# Fitting a two-helix minibinder to a DUF2510 protein

How do you grip a helix that offers small side chains and a few leucines, with charged residues at one end? That is the problem posed by this site on a DUF2510 domain-containing protein from Brevibacterium. A binder has to cover the greasy patches while accommodating the polar groups among them.

The target sequence is: MDFSHHDDQALEALRSEVVAEQNRRWTLAQAGATLDSLTRSVLTANGVTEGDEWVRPADATTSYPKGWRVTLDGKTWTSTRSGNTLKPGGAGWTEEKP

The starting binder, 68 residues long, is: MSSKKEEDLIQAIEMIESFLKALEKKLKANEKAKKAGKKKSEKLFNKILRTAIKEAEKQLRELLKALQ

Co-folded model of the target and the binder:
Amino acid sequence: MDFSHHDDQALEALRSEVVAEQNRRWTLAQAGATLDSLTRSVLTANGVTEGDEWVRPADATTSYPKGWRVTLDGKTWTSTRSGNTLKPGGAGWTEEKP
Amino acid sequence: MSSKKEEDLIQAIEMIESFLKALEKKLKANEKAKKAGKKKSEKLFNKILRTAIKEAEKQLRELLKALQ
């Protein structure tokens, strides 16, 4: 038995695990970016503009992308999540200070 | 793969699936309204929906591959 062969197999298994984790992270990032791009397209096609008053999404196609700005209660809020269906004032939104 | 990382992928899958289902429902409703003569052409909007469906399906396939 060649002992260096076993060390090479262990090293390749570690390398494969690292590649799989990198691919997973990239895929999750792409999923968020895809959803953000698609929701921007649908919002824009429906005539919604950044800064418009927040409207509770009726379904996922009217959710807000990450970085989208809305107004509510006289304040401006920026989405911190993809596919955002949460009401501004808590999680999922950051208030813009004047 | 740890259960936390698997949960992240599953959550992303559920978000894309929910979005995909909503797109398909909206396209189906637009087709029904067109047949009933209630809407003129929404050709551009329906093209946007069909493109979004294809892109969402592609993303879903990539997420499912990452999960296995």

The binder lays two helices against the target's helical surface and a neighboring loop. Structures and the effects of edits are all computed, not measured. Each mutant is built on, and compared with, the working design, meaning the best one so far.

## Phenylalanine 19 to proline, alanine 52 to isoleucine

According to the prediction, this mutant binds far worse, with no reliable placement on the target. Binder Phe19, in the first helix, normally spans target Leu35, Leu38, Thr39, Ala60 and Thr61, while Ala52, in the second, meets Leu38. Proline removes the ring and tends to break helices, making it the likelier culprit.

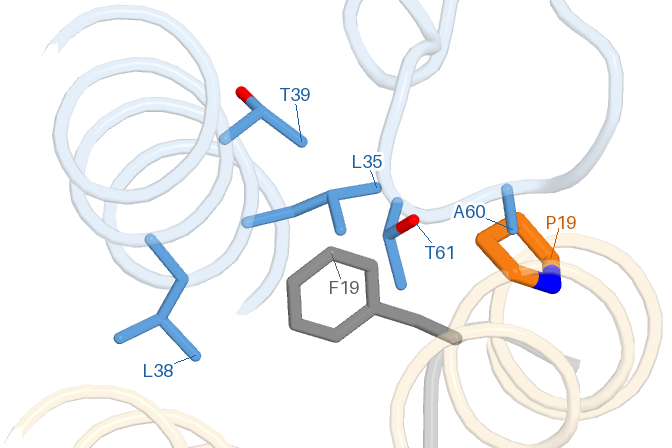
Phenylalanine 19 to proline, overlaid on the earlier pose near target Leu35, Leu38 and Thr61, with the old side chain gray, the new orange and target residues blue. Each close-up shows one of several predicted models, with close polar atoms joined by dashes; a bond that most other predictions lack is treated as absent in the text.

## Lysine 26 to tyrosine, phenylalanine 45 to tryptophan

This pair is classed as strongly reducing predicted affinity. Binder residue 26 leaves target Thr61 and only grazes Asn46. In the second helix, Trp45 keeps the phenylalanine's contact with target Ala45 but loses Asn46. Two enlarged side chains may be too much for this end of the site.

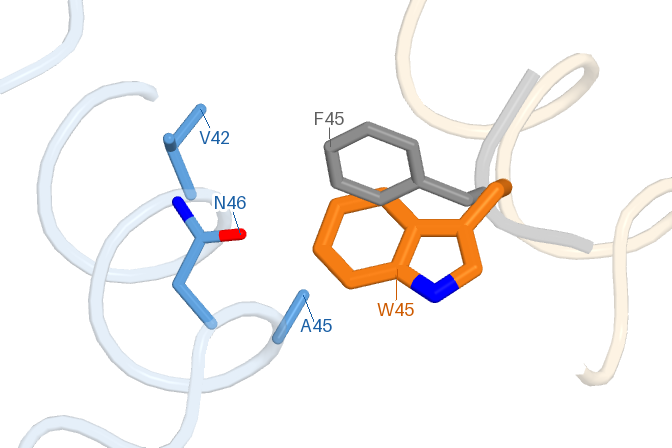
Phenylalanine 45 to tryptophan, beside target Val42, Ala45 and Asn46.

## Leucine 9 to phenylalanine, glutamate 62 to arginine

For this mutant, binding probably deteriorates. In the binder's first helix, residue 9 keeps target Leu28 but trades Arg24 for Thr27, which binder Ala66 no longer reaches. Residue 62 stays marginal either way. The new ring may intrude on the second helix's footing.

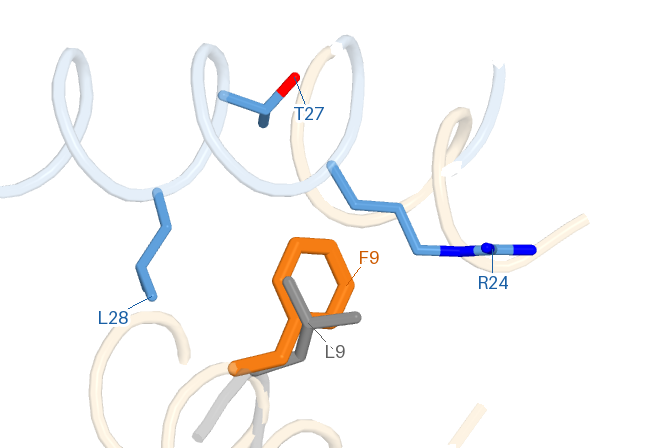
Leucine 9 to phenylalanine, with target Arg24, Thr27 and Leu28.

## Glutamine 59 to methionine, alanine 66 to lysine

The modelled interaction suffers badly, and no trustworthy pose emerges. Binder Gln59 had rested against target Gln30, Ala31 and Thr34, hydrogen bonding to the last. Methionine cannot replace that amide, and lysine puts a long, charged chain where Ala66 met target Thr27. Either edit could be responsible.

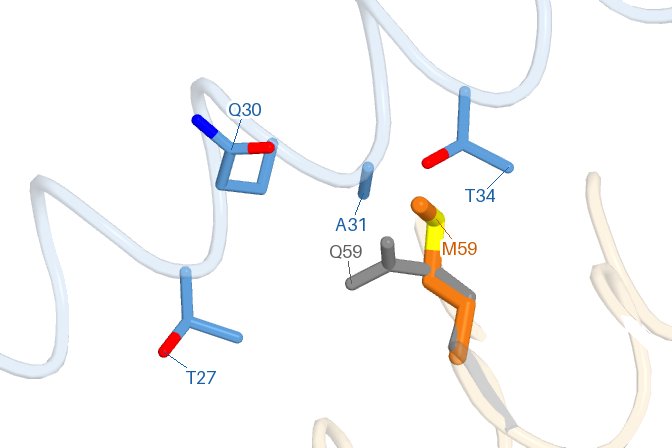
Glutamine 59 to methionine, overlaid on the earlier pose near target Gln30, Ala31 and Thr34.

## Leucine 9 to phenylalanine, phenylalanine 45 to valine

These edits are expected to make the binder hold the target less well. Binder Phe9 now reaches target Arg24, Thr27 and Leu28, but the short Val45 loses Asn46 and only brushes Ala45. Both Phe9 mutants fall behind, which casts suspicion on that ring without isolating it.

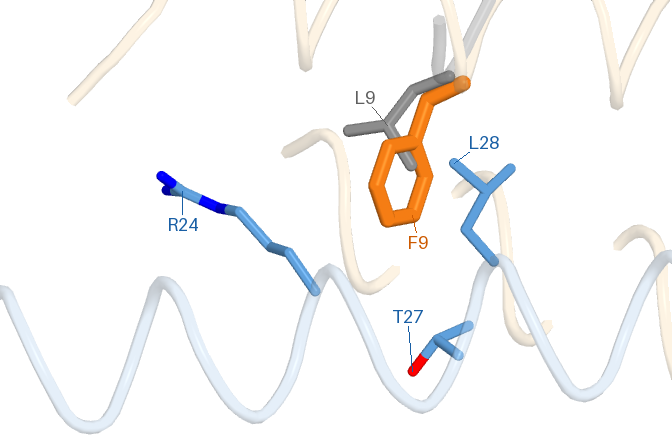
Leucine 9 to phenylalanine, alongside target Arg24, Thr27 and Leu28.

## Phenylalanine 45 to methionine, isoleucine 48 to valine

Carrying these edits, the binder is improved in predicted binding. Its Met45 preserves the contacts with target Ala45 and Asn46. A turn away, Ile48 had only skimmed target Ser41 and Ala45, whereas Val48 settles against both and against Val42. Slimmer hydrophobic side chains plausibly let the helices nest better. Both edits enter the working design.

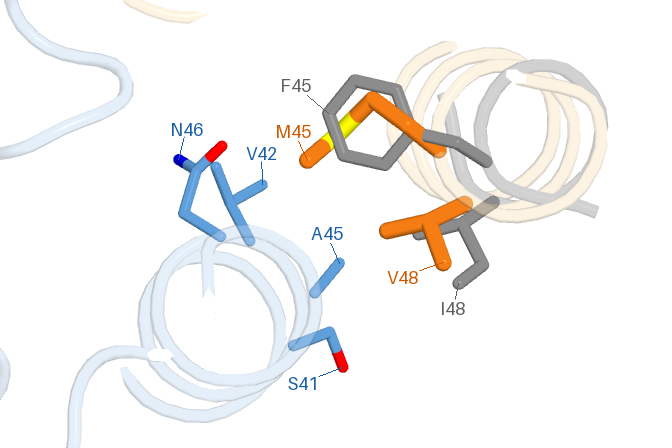
Phenylalanine 45 to methionine and isoleucine 48 to valine, facing target Ser41, Val42, Ala45 and Asn46.

## Leucine 9 to proline, methionine 45 to leucine

The prediction has this mutant binding much worse. Binder Pro9 keeps target Leu28 but loses Arg24, and nearby Lys5 loses both Arg24 and its salt bridge to Glu21, as if proline had distorted the start of the helix. Leu45 also gives up target Asn46.

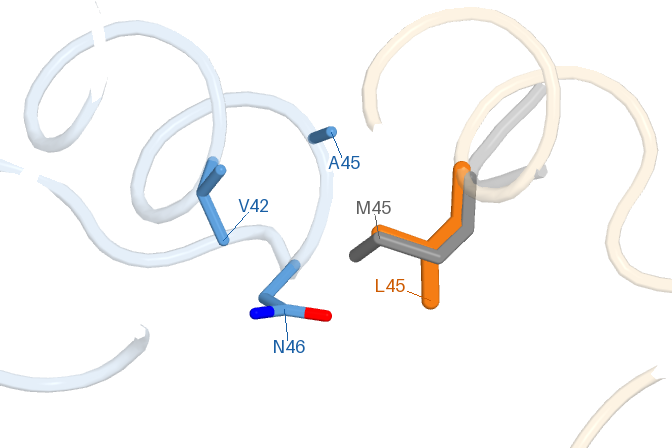
Methionine 45 to leucine, near target Val42, Ala45 and Asn46.

## Lysine 5 to methionine, glutamate 24 to lysine

This pair counts as affinity-enhancing in the calculation. Binder Lys5 had paired with target Glu21 while lying against the positively charged Arg24. Met5 forgoes the salt bridge and lies along Arg24 and Arg25, whose hydrocarbon stems may suit a neutral partner. Binder residue 24 has no consistent target contact before or after, though an indirect contribution is possible. Both edits are carried forward.

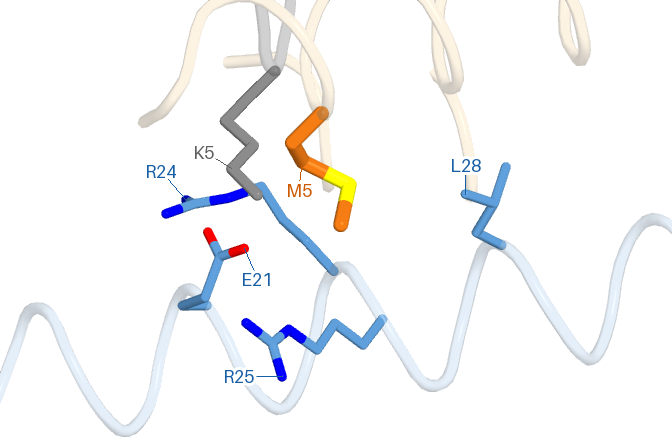
Lysine 5 to methionine, among target Glu21, Arg24, Arg25 and Leu28.

## Methionine 45 to alanine, alanine 66 to tyrosine

Binding probably weakens for this mutant. Alanine at binder position 45 falls out of contact, and Val48 loses target Ser41 and Val42. At the helix's far end, Tyr66 adds target Asn23 to its predecessor's Arg24 and Thr27. That gain, and a new salt bridge from binder Lys26 to target Asp59, apparently cannot compensate.

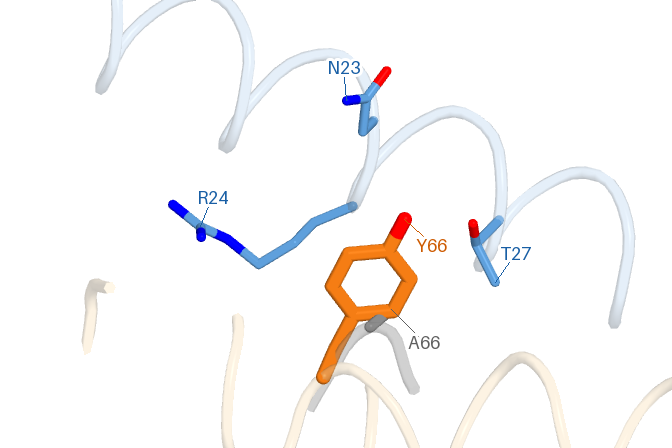
Alanine 66 to tyrosine, with target Asn23, Arg24 and Thr27.

## Alanine 52 to phenylalanine, glutamate 62 to tyrosine

The computed interaction is essentially unaffected, so the working design stands. Binder Phe52 extends beyond target Leu38 to Ser41 and Val42, but Met45 lets go of the target and Val48 loses Ser41. Tyr62, like the glutamate, only grazes target Thr27. The extra bulk seems to redistribute contact without improving the fit.

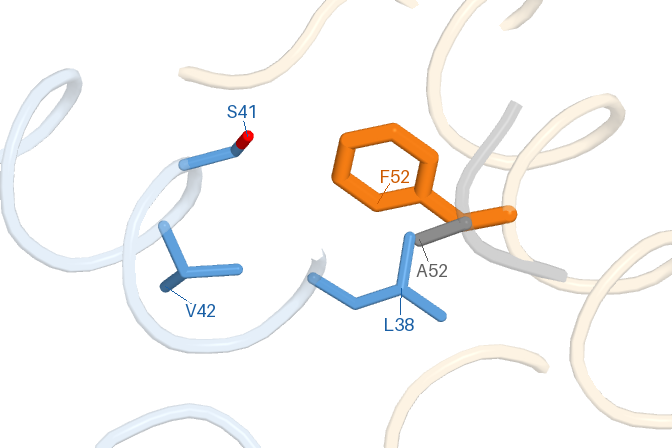
Alanine 52 to phenylalanine, against target Leu38, Ser41 and Val42.

## Methionine 1 to arginine, glutamine 59 to histidine

These edits make the binder far worse in predicted binding. At its N-terminus, Arg1 still touches target Arg24, now bringing like charges together. Binder His59 hydrogen bonds to the backbone of target Thr27 and Ala31 but loses glutamine's bond to Thr34. Repulsion, the lost bond or both could explain the drop.

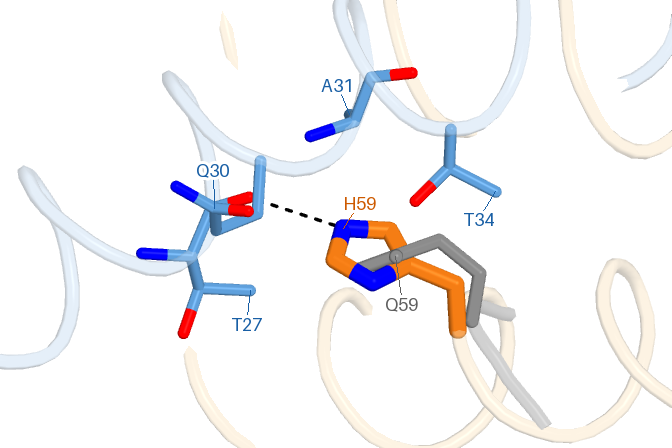
Glutamine 59 to histidine, with target Thr27, Gln30, Ala31 and Thr34.

## Lysine 26 to arginine, alanine 66 to methionine

With these edits, the binder is about unchanged in expected binding, and neither is kept. Its Arg26 exchanges contact with target Thr61 for a hydrogen bond to Asn46, while Met66 adds Asn23 to Arg24 and Thr27. Both sit at the edges of the site, where new contacts may earn little.

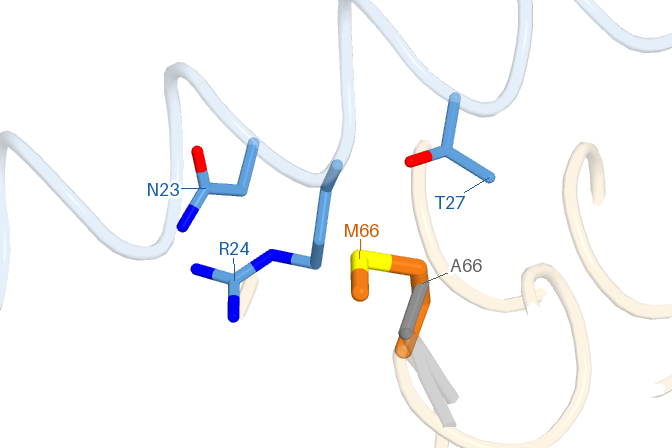
Alanine 66 to methionine, beside target Asn23, Arg24 and Thr27.

## Phenylalanine 19 to isoleucine, valine 48 to isoleucine

According to the prediction, this mutant binds far less well. Binder Ile19 retains most of the ring's partners but misses target Thr39, and Ile48 merely skims Ser41. Binder Ala52 and Glu55 both lose target Leu38. Although both edits are hydrophobic swaps, the changed shapes appear to unseat the second helix.

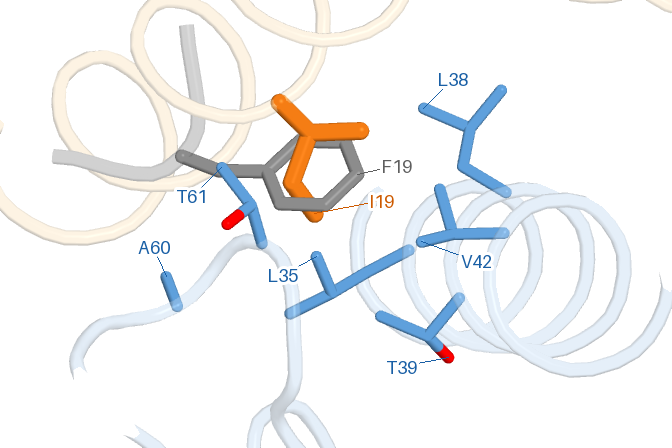
Phenylalanine 19 to isoleucine, amid target Leu35, Leu38, Thr39, Ala60 and Thr61.

## Glutamate 7 to lysine, lysine 26 to arginine

The computed verdict on this pair is affinity-neutral, and it is set aside. Binder residue 7 stays clear of the target with either charge. Arg26 again leaves target Thr61 to hydrogen bond with Asn46, apparently an even trade.

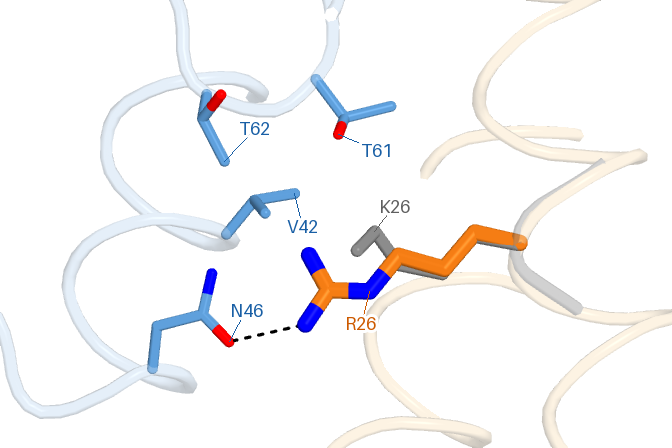
Lysine 26 to arginine, near target Asn46 and Thr61.

## Lysine 26 to arginine, glutamate 62 to arginine

Binding probably stays much the same, as does the working design. This time binder Arg26 forms a salt bridge with target Asp59 and a hydrogen bond to Thr61, while Arg62 brushes Thr27 and Gln30. Exposed polar pairings compete with water, which may be why Arg26 changes partners with so little effect.

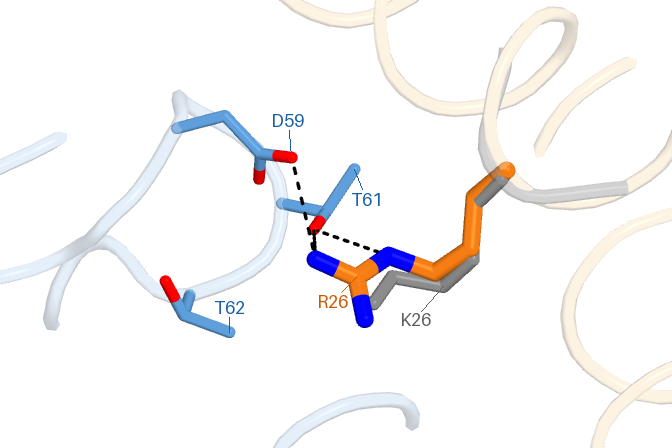
Lysine 26 to arginine, near target Asp59 and Thr61.

## Alanine 22 to tyrosine, glutamate 55 to alanine

The predicted interaction neither benefits nor suffers appreciably, and the edits are dropped. Binder residue 22 moves from target Asp59 to Val42 and Thr61, while Ala55 no longer reaches Leu38. Binder Leu23 and Met45 also lose their contacts. The tyrosine's new reach may offset these losses.

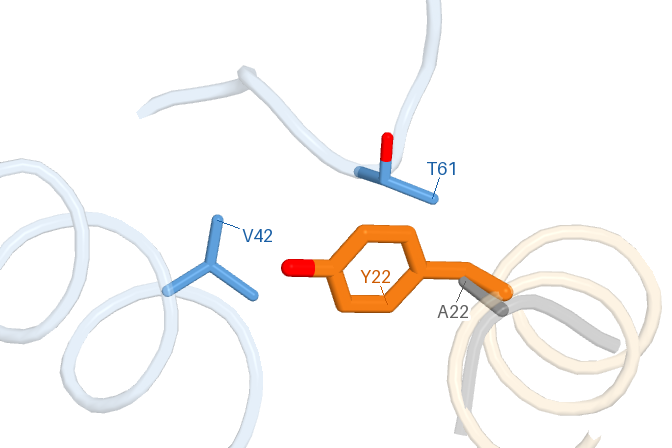
Alanine 22 to tyrosine near target Val42 and Thr61, with the old binder overlaid on the new pose.

## What this target wants

The best design overall combines lysine 5 to methionine, glutamate 24 to lysine, phenylalanine 45 to methionine and isoleucine 48 to valine. It is predicted to bind far better than the starting binder, with a confidently modelled interface.

Its sequence is: MSSKMEEDLIQAIEMIESFLKALKKKLKANEKAKKAGKKKSEKLMNKVLRTAIKEAEKQLRELLKALQ

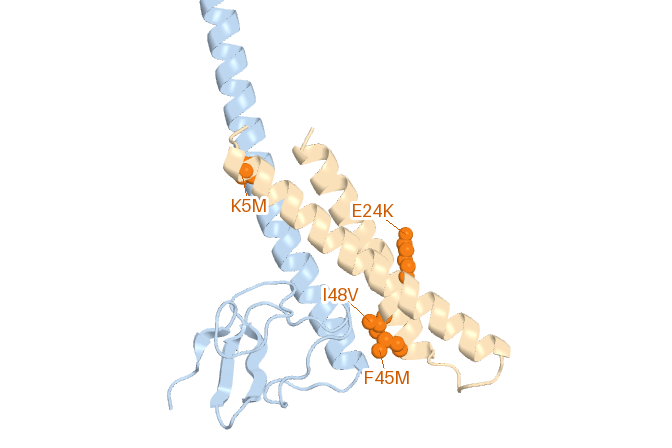
The final complex, with the target pale blue, the binder pale orange and side chains that differ from the start as orange spheres.

Because edits come in pairs, individual preferences remain inferences. At the center, the predictions favor an aromatic binder Phe19 bridging target Leu35 and Leu38 and the Ala60–Thr61 loop, with binder Met15 and Ile16 also covering Leu35. They favor keeping binder Gln59, with its hydrogen bond to target Thr34, and nearby Leu63 against Thr27 and Ala31.

Along target Ser41 to Asn46, they favor modest hydrophobic side chains: a small Val48 and a flexible Met45, although the latter's contacts can be traded for others. Near target Arg24 and Arg25, they favor neutral binder residues, namely Met1, Met5 and Leu9.

The predictions argue against proline in the first helix, a ring at binder position 9, replacing Phe19 or Gln59, and positive charge beside target Arg24. Extra contacts from binder positions 22, 26, 52 and 66 bring no net gain in the pairs tried, so a close fit appears to matter more than a larger footprint.